# Shaping a minibinder against a DUF3848 protein

The target is a DUF3848 domain-containing protein from Eubacteriales.

Target sequence: MEKKDINMELSEKLEANYISFMKEWIKLEPLQLIEKAEEIAATKLVYEELKNGGYDAEHLEYLLRFKNPLEVARDKWIEENGSKMVHDEDMDHALWSIADKQDAELDYELDEACLPPEQGVRMC

Starting binder: LSPEIQAELNKFESYVLDYEEYMKRMKARRAANGEPDEEDDESSADLRLLLQLAKEKFAKKEQ

Folding the sequences together gives this model.
């Protein structure tokens, strides 16, 4: 039951993250927009793939611990693929790497409501 | 627009085109795998809106 709720909660969080990014992007100066073009396109790609792609539920569940899972997944995609959009590969590997290495928690803001009940935090 | 600015805008458009090509391939792969065709128009309209916005903002700065 929680896994189905988690997928829906992730989808809602991803949409909120993307809307927030779009609101920031439309405010940028034109050179800033151009400098971010690669990042913007990668963000859109990752957003659509995470919403539609049927990826591993455990990997998606891990992403819920972040306030901005879209940013975390987008950054890993860029790290592995250089924002290239010609490869069919692959969000699976990026998501697996995030969940396996678990080092993104050092660099990204956590959503306290979604953390495991360890170290004084609540579960999502 | 100056040639330098036009080259930067062309680079932005190239990223939009790459996204559109990727999504076409993913749509084809999902269809080949028999996955649900929830394909709506996976529009790049928001990306193209940002590209157009950049063009318009540059045009304003040249005034």
């Amino acid at each position: 039951m929680e896994k189905k709720d988690i997928n829906m909660e992730l989808s809602e969080k991803l949409e909120a993250n993307y809307i927030s990014f779009m609101k920031e992007w439309i405010k940028l100066e034109p050179l800033q927009l151009i400098e971010k073009a690669e990042e913007i396109a990668a963000t859109k790609l990752v957003y659509e793939e995470l919403k539609n792609g049927g990826y591993d539920a455990e990997h998606l569940e891990y992403l819920l611990r972040f306030k901005n899972p879209l940013e975390v997944a987008r950054d890993k995609w860029i790290e592995e693929n250089g924002s290239k959009m010609v490869h069919d590969e692959d969000m699976d590997h990026a998501l697996w790497s995030i969940a396996d290495k678990q080092d993104a928690e050092l660099d990204y803001e956590l959503d306290e409501a979604c953390l495991p009940p360890e170290q004084g935090v609540r579960m999502c | 627009l100056s040639p330098e600015i036009q080259a930067e805008l062309n680079k932005f458009e190239s990223y939009v085109l790459d996204y559109e090509e990727y999504m076409k391939r993913m749509k084809a792969r999902r269809a080949a795998n028999g996955e649900p065709d929830e394909e709506d128009d996976e529009s790049s309209a928001d990306l193209r809106l940002l590209l157009q916005l950049a063009k318009e903002k540059f045009a304003k700065k040249e005034q």

Every structure and binding outcome here comes from computational prediction, not from measurement.

## The ends of the binder's helices

The first candidate puts proline in place of Arg25 and isoleucine in place of Phe58. Arg25 hydrogen-bonds to the target's backbone at Met85 and Val86, while Phe58 rests on its Pro30, Leu31 and Ile34. The predicted verdict is weaker binding. Pro25 makes no lasting contact, and Ile58 keeps only Pro30. Proline may also disturb the first helix, but either substitution could be responsible.

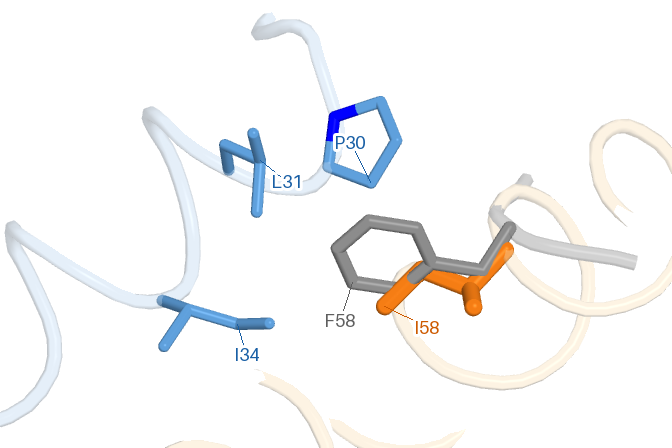
Isoleucine in place of Phe58 near target Pro30, Leu31 and Ile34, with the old side chain gray, the new orange and target residues blue. Throughout, dashed lines are the polar contacts of just the one model drawn; the description keeps to bonds found in a majority of the models.

Next comes lysine in place of Met26, which lies against the target's Asp88. This variant is predicted to associate about as readily as the current lead, still the starting binder. Lys26 forms a salt bridge with target Glu49, perhaps merely trading one contact for another.

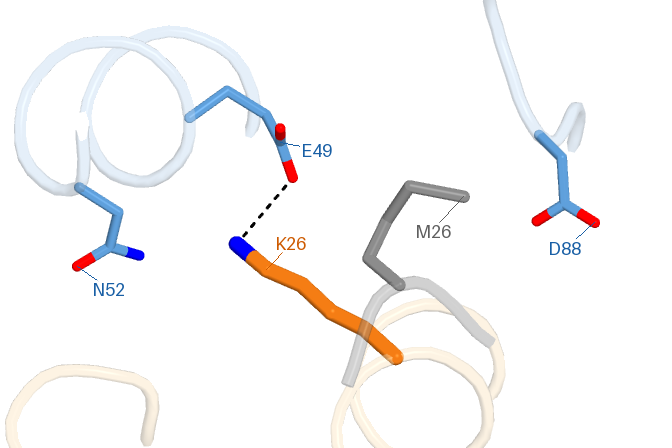
Lysine in place of Met26, with target Glu49, Asn52 and Asp88.

Valine in place of Arg25 comes with isoleucine in place of Arg30. The former arginine bonds to the target's backbone, and the latter pairs with its Glu49. Modelled with the target, this looks like a far weaker binder. No reliable binding position emerges, so contacts cannot explain it, though both newcomers lack arginine's reach and charge.

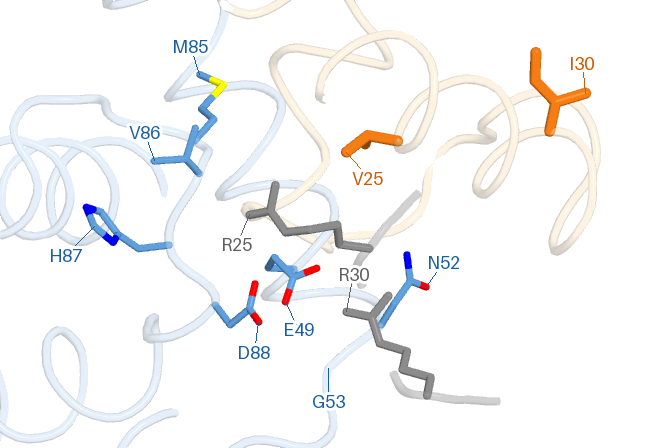
Valine in place of Arg25 and isoleucine in place of Arg30, overlaid on the earlier pose near target Glu49, Met85 and Val86.

## Along the target's glutamate-rich helix

Another candidate has phenylalanine in place of Tyr19, which touches target Lys44, Leu45 and Met85, and arginine in place of Met26, beside target Asp88. Here predicted binding improves, and this becomes the current lead. Phe19 lies against target Lys44, Leu45 and Glu48. Arg26 forms a salt bridge with Glu48, hydrogen-bonds to its backbone and touches Asn52. A long, positive side chain plausibly suits this acidic patch, though the substitutions share the credit.

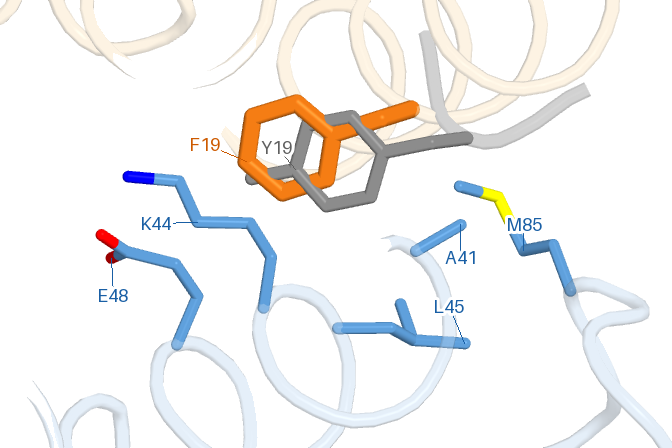
Phenylalanine in place of Tyr19, with target Lys44, Leu45, Glu48 and Met85.

Lysine in place of Glu8, which touches target Ile34, is paired with phenylalanine in place of Leu49, which grazes target Met22. The computed verdict is better binding, and both are carried forward. Lys8 keeps Ile34 and adds a salt bridge to target Glu35, while Phe49 only brushes target Ile26. The charge reversal seems the likelier contributor, but it is not tested alone.

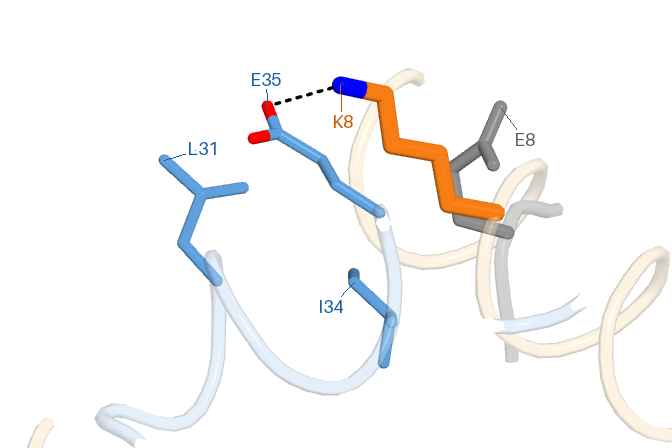
Lysine in place of Glu8, with target Leu31, Ile34 and Glu35.

## The binder's second helix and connecting loop

Phenylalanine in place of Ala54 enlarges a side chain that sits against target Leu33. The variant is expected to bind about as readily as the current lead, so alanine stays. The new ring meets target Pro30 and Ile34, but the binder's Phe58 loses Ile34, suggesting that the rings compete for one surface.

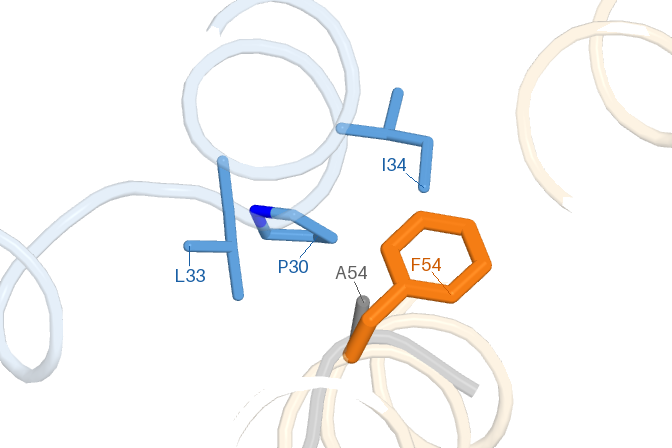
Phenylalanine in place of Ala54, with target Pro30, Leu33 and Ile34.

In the binder's loop, proline takes the place of Asp37, which has no stable contact with the target. The modelled variant seems no different as a binder and is set aside. Proline makes no lasting contact either, which probably explains the indifference.

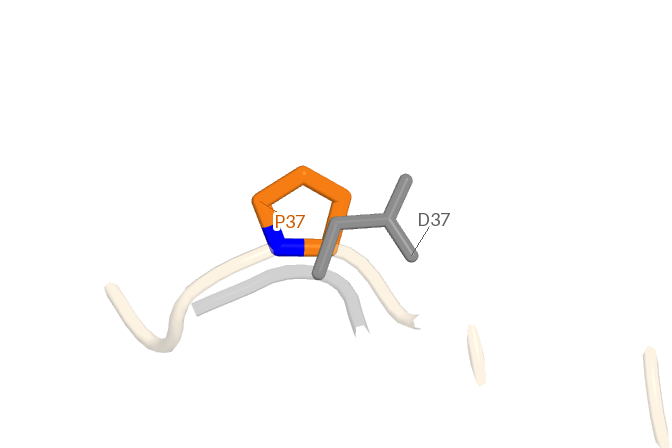
Proline in place of Asp37, with no target residue close enough to show.

Leucine in place of Lys61 alters a residue that only skims target Pro30 in the current lead. With this substitution, predicted binding improves, and Leu61 is kept. It settles against Pro30, probably because a branched, nonpolar side chain covers the proline ring better than a flexible, charged one.

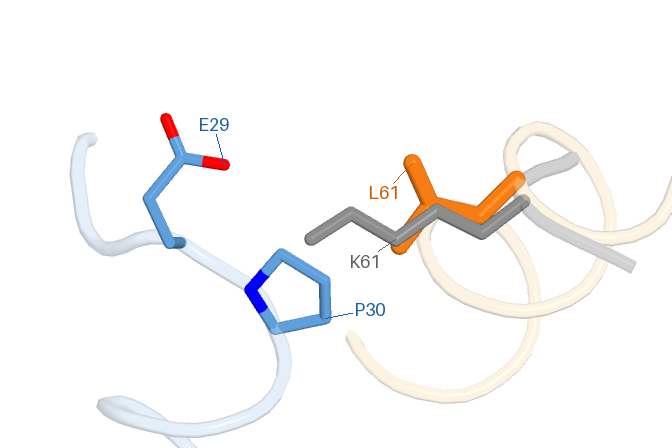
Leucine in place of Lys61, with target Glu29 and Pro30.

## The middle of the interface

Lysine now goes in place of both Tyr15 and Arg30. Tyr15 covers target Ala37, Glu38 and Ala41, and Arg30 hydrogen-bonds to target Asn52. Predicted binding holds steady, and the current lead stays. Lys15 keeps Ala41 and bonds to the target's backbone at Ser83, while Lys30 preserves the Asn52 bond. The new polar contact may offset the lost ring packing.

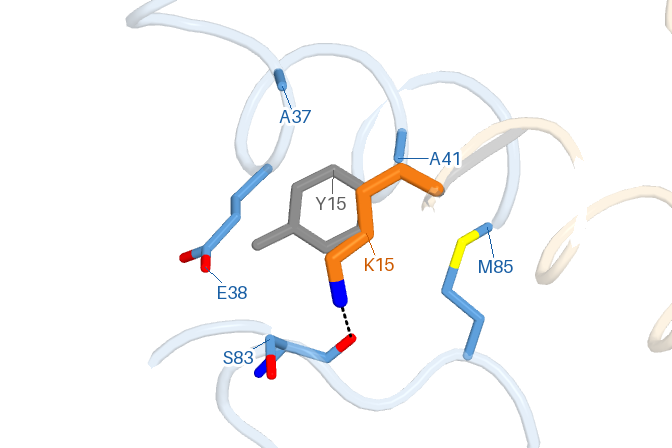
Lysine in place of Tyr15, with target Ala37, Glu38, Ala41 and Ser83.

Lysine in place of Tyr15 returns, this time with leucine in place of Asp46. That aspartate hydrogen-bonds to target Tyr18, touches Met22 and forms a salt bridge with Lys44. The variant is predicted to associate far less readily than the current lead. Leu46 touches target Tyr18, Met22 and Trp25 but cannot replace the polar bonds. Since Lys15 is tolerated in the previous candidate, losing Asp46 is the likelier cause.

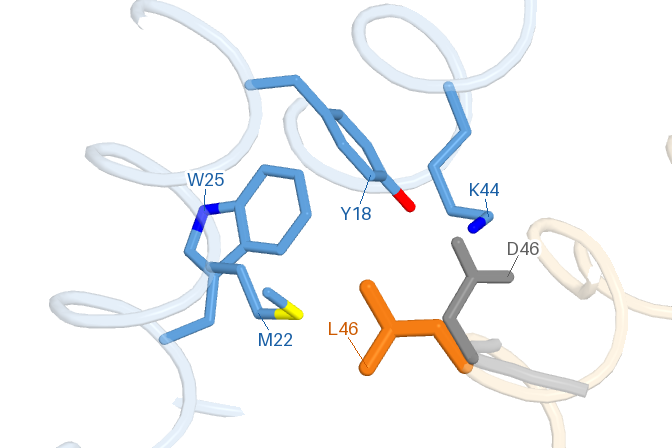
Leucine in place of Asp46, with target Tyr18, Met22, Trp25 and Lys44.

Phenylalanine in place of Tyr15, over target Ala37, Glu38 and Ala41, accompanies glutamate in place of Leu47, which leans on target Lys44. In the model, this appears a far weaker binder. There is no dependable pose to read contacts from. Burying a charge where leucine sat may be costly, though the missing tyrosine hydroxyl could also matter.

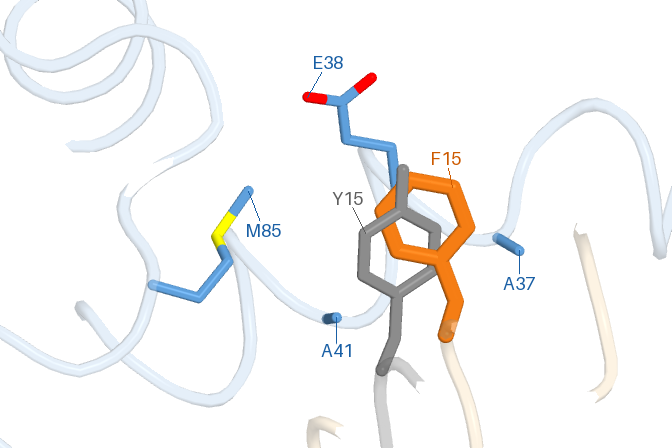
Phenylalanine in place of Tyr15, overlaid on the earlier pose near target Ala37, Glu38, Ala41 and Met85.

## Nonpolar side chains on each helix

Lysine in place of Leu17 changes a first-helix position with no consistent target contact. Computed binding is essentially unaffected, and the substitution is dropped. Lys17 also stays off the target. The binder's Arg29 loses its salt bridge to target Asp88, which suggests that this pairing contributes little.

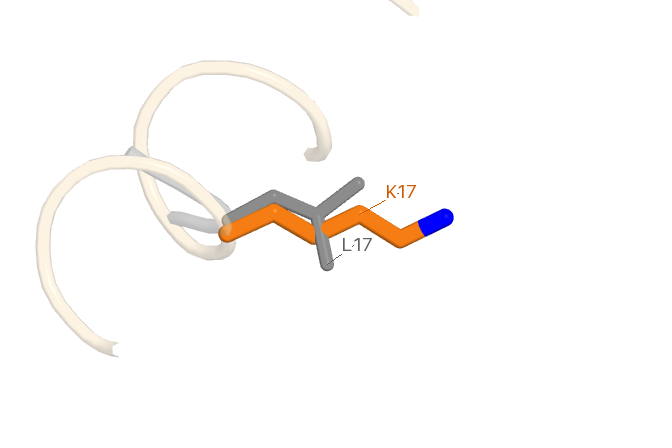
Lysine in place of Leu17, with no target residue near enough to draw.

Valine in place of Phe58 shrinks a side chain resting on target Pro30 and Ile34. The predicted verdict is little change, so Phe58 remains. Valine only grazes those residues, but the binder's Ile5 and Leu61 pick up target Leu31, and its Leu53 reaches target Leu33. These neighbours may compensate for the ring.

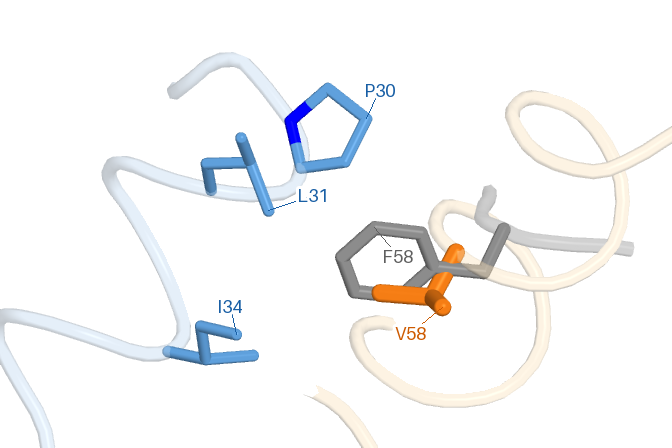
Valine in place of Phe58, with target Pro30, Leu31 and Ile34.

## Around the target's Lys44, Glu48 and Glu49

Histidine in place of Arg26 comes with phenylalanine in place of Glu38 in the binder's loop. Arg26 holds target Glu48 and touches Asn52, which the loop residue only brushes. This variant is expected to associate less readily than the current lead. His26 barely reaches Asn52, Phe38 makes no lasting contact, and the binder's Arg30 loses its Asn52 bond. Histidine is probably too short and too weakly charged to stand in for arginine.

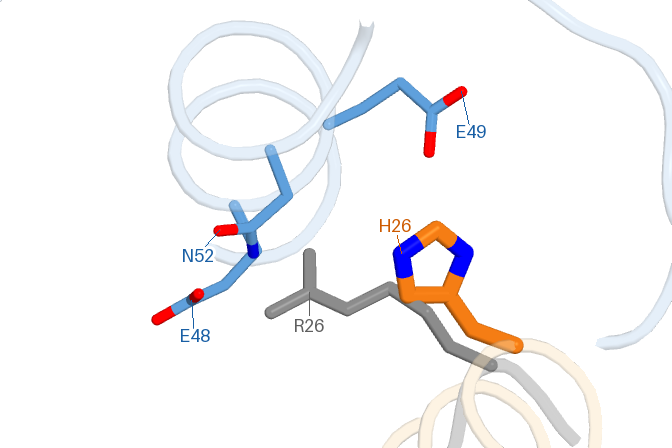
Histidine in place of Arg26, with target Glu48, Glu49 and Asn52.

Glutamate in place of Lys8 and methionine in place of Arg26 restore starting residues at positions paired with target Glu35 and Glu48, respectively. Modelled in complex, the candidate seems a weaker binder. Glu8 still touches target Ile34 and Met26 touches Asn52, but the salt bridges vanish, suggesting that packing alone does not replace complementary charge.

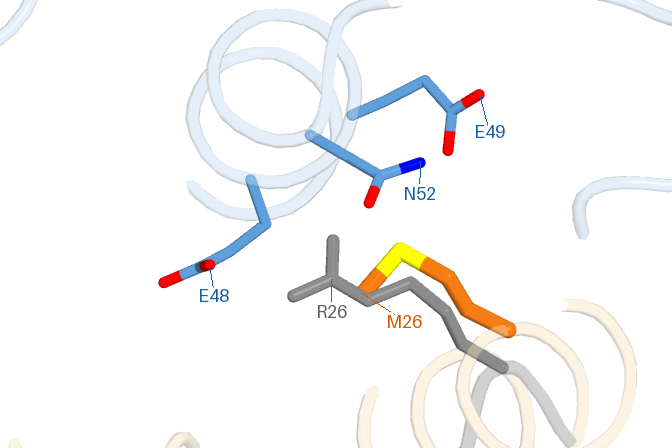
Methionine in place of Arg26, with target Glu48, Glu49 and Asn52.

Leucine in place of Phe19, which spans target Lys44, Leu45 and Glu48, joins isoleucine in place of Arg26, the partner of Glu48. With this pair, predicted binding suffers. Leu19 keeps only Lys44, and Ile26 just skims target Glu49 and Asn52. Reduced coverage and lost charge may both contribute.

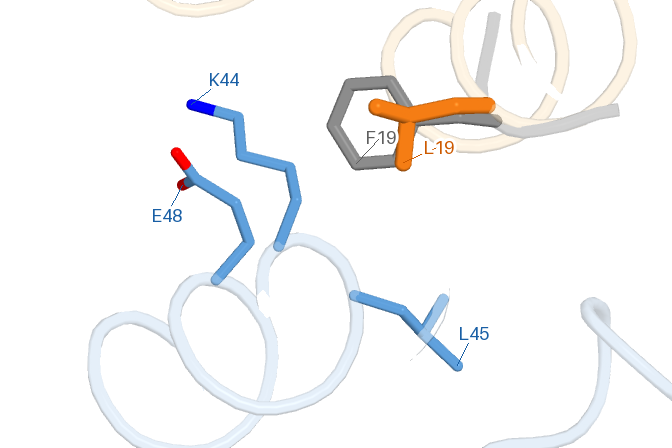
Leucine in place of Phe19, with target Lys44, Leu45 and Glu48.

Alanine in place of Tyr22 is combined with threonine in place of Asp46. Tyr22 lies on target Leu45 and hydrogen-bonds to Glu49, while Asp46 bonds to target Tyr18 and Lys44. The computed verdict is much weaker binding. Ala22 merely brushes target Met85, Thr46 keeps only Met22, and the binder's Arg26 shifts its salt bridge from Glu48 to Glu49. Both helices appear to lose an anchor, though the effects cannot be separated.

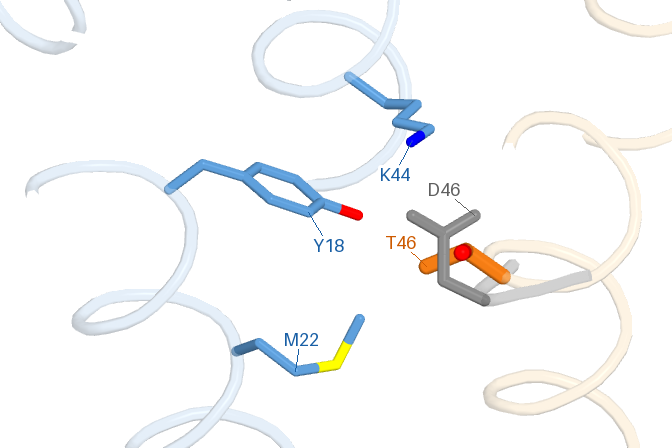
Threonine in place of Asp46, with target Tyr18, Met22 and Lys44.

## What this target wants from a binder

The best design overall carries Lys8, Phe19, Arg26, Phe49 and Leu61. It has a confidently modelled interface and is predicted to bind far better than the start.

Final binder: LSPEIQAKLNKFESYVLDFEEYMKRRKARRAANGEPDEEDDESSADLRFLLQLAKEKFAKLEQ

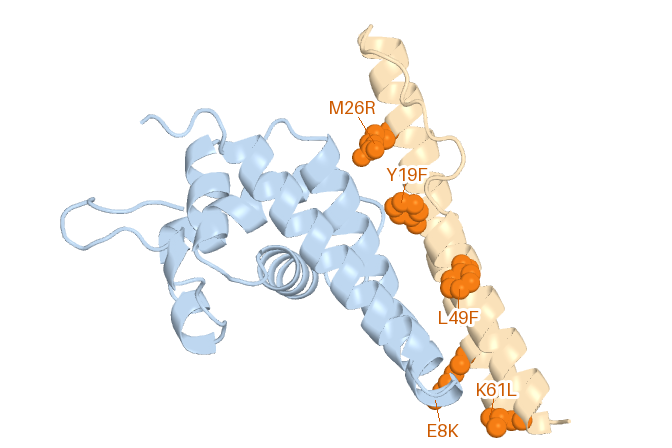
The final complex, with the target pale blue, the binder pale orange and side chains that differ from the start as orange spheres.

On the binder's first helix, the predictions favor positive side chains at positions 8 and 26, facing target Glu35 and Glu48, and aromatic rings at 19 and 22 over target Leu45. On the second, they favor aspartate at 46 for target Tyr18 and Lys44, then nonpolar residues such as Leu47, Leu50 and Leu61. Only Leu61's benefit is isolated; the rest is inferred from paired substitutions or modelled contacts.

The models argue against removing the charge at 26 or 46, adding an acid at 47, or replacing the arginines at 25 and 30 with short nonpolar residues. Extra bulk at 54 brings no predicted gain, nor do the substitutions at 17 and 37, away from the target.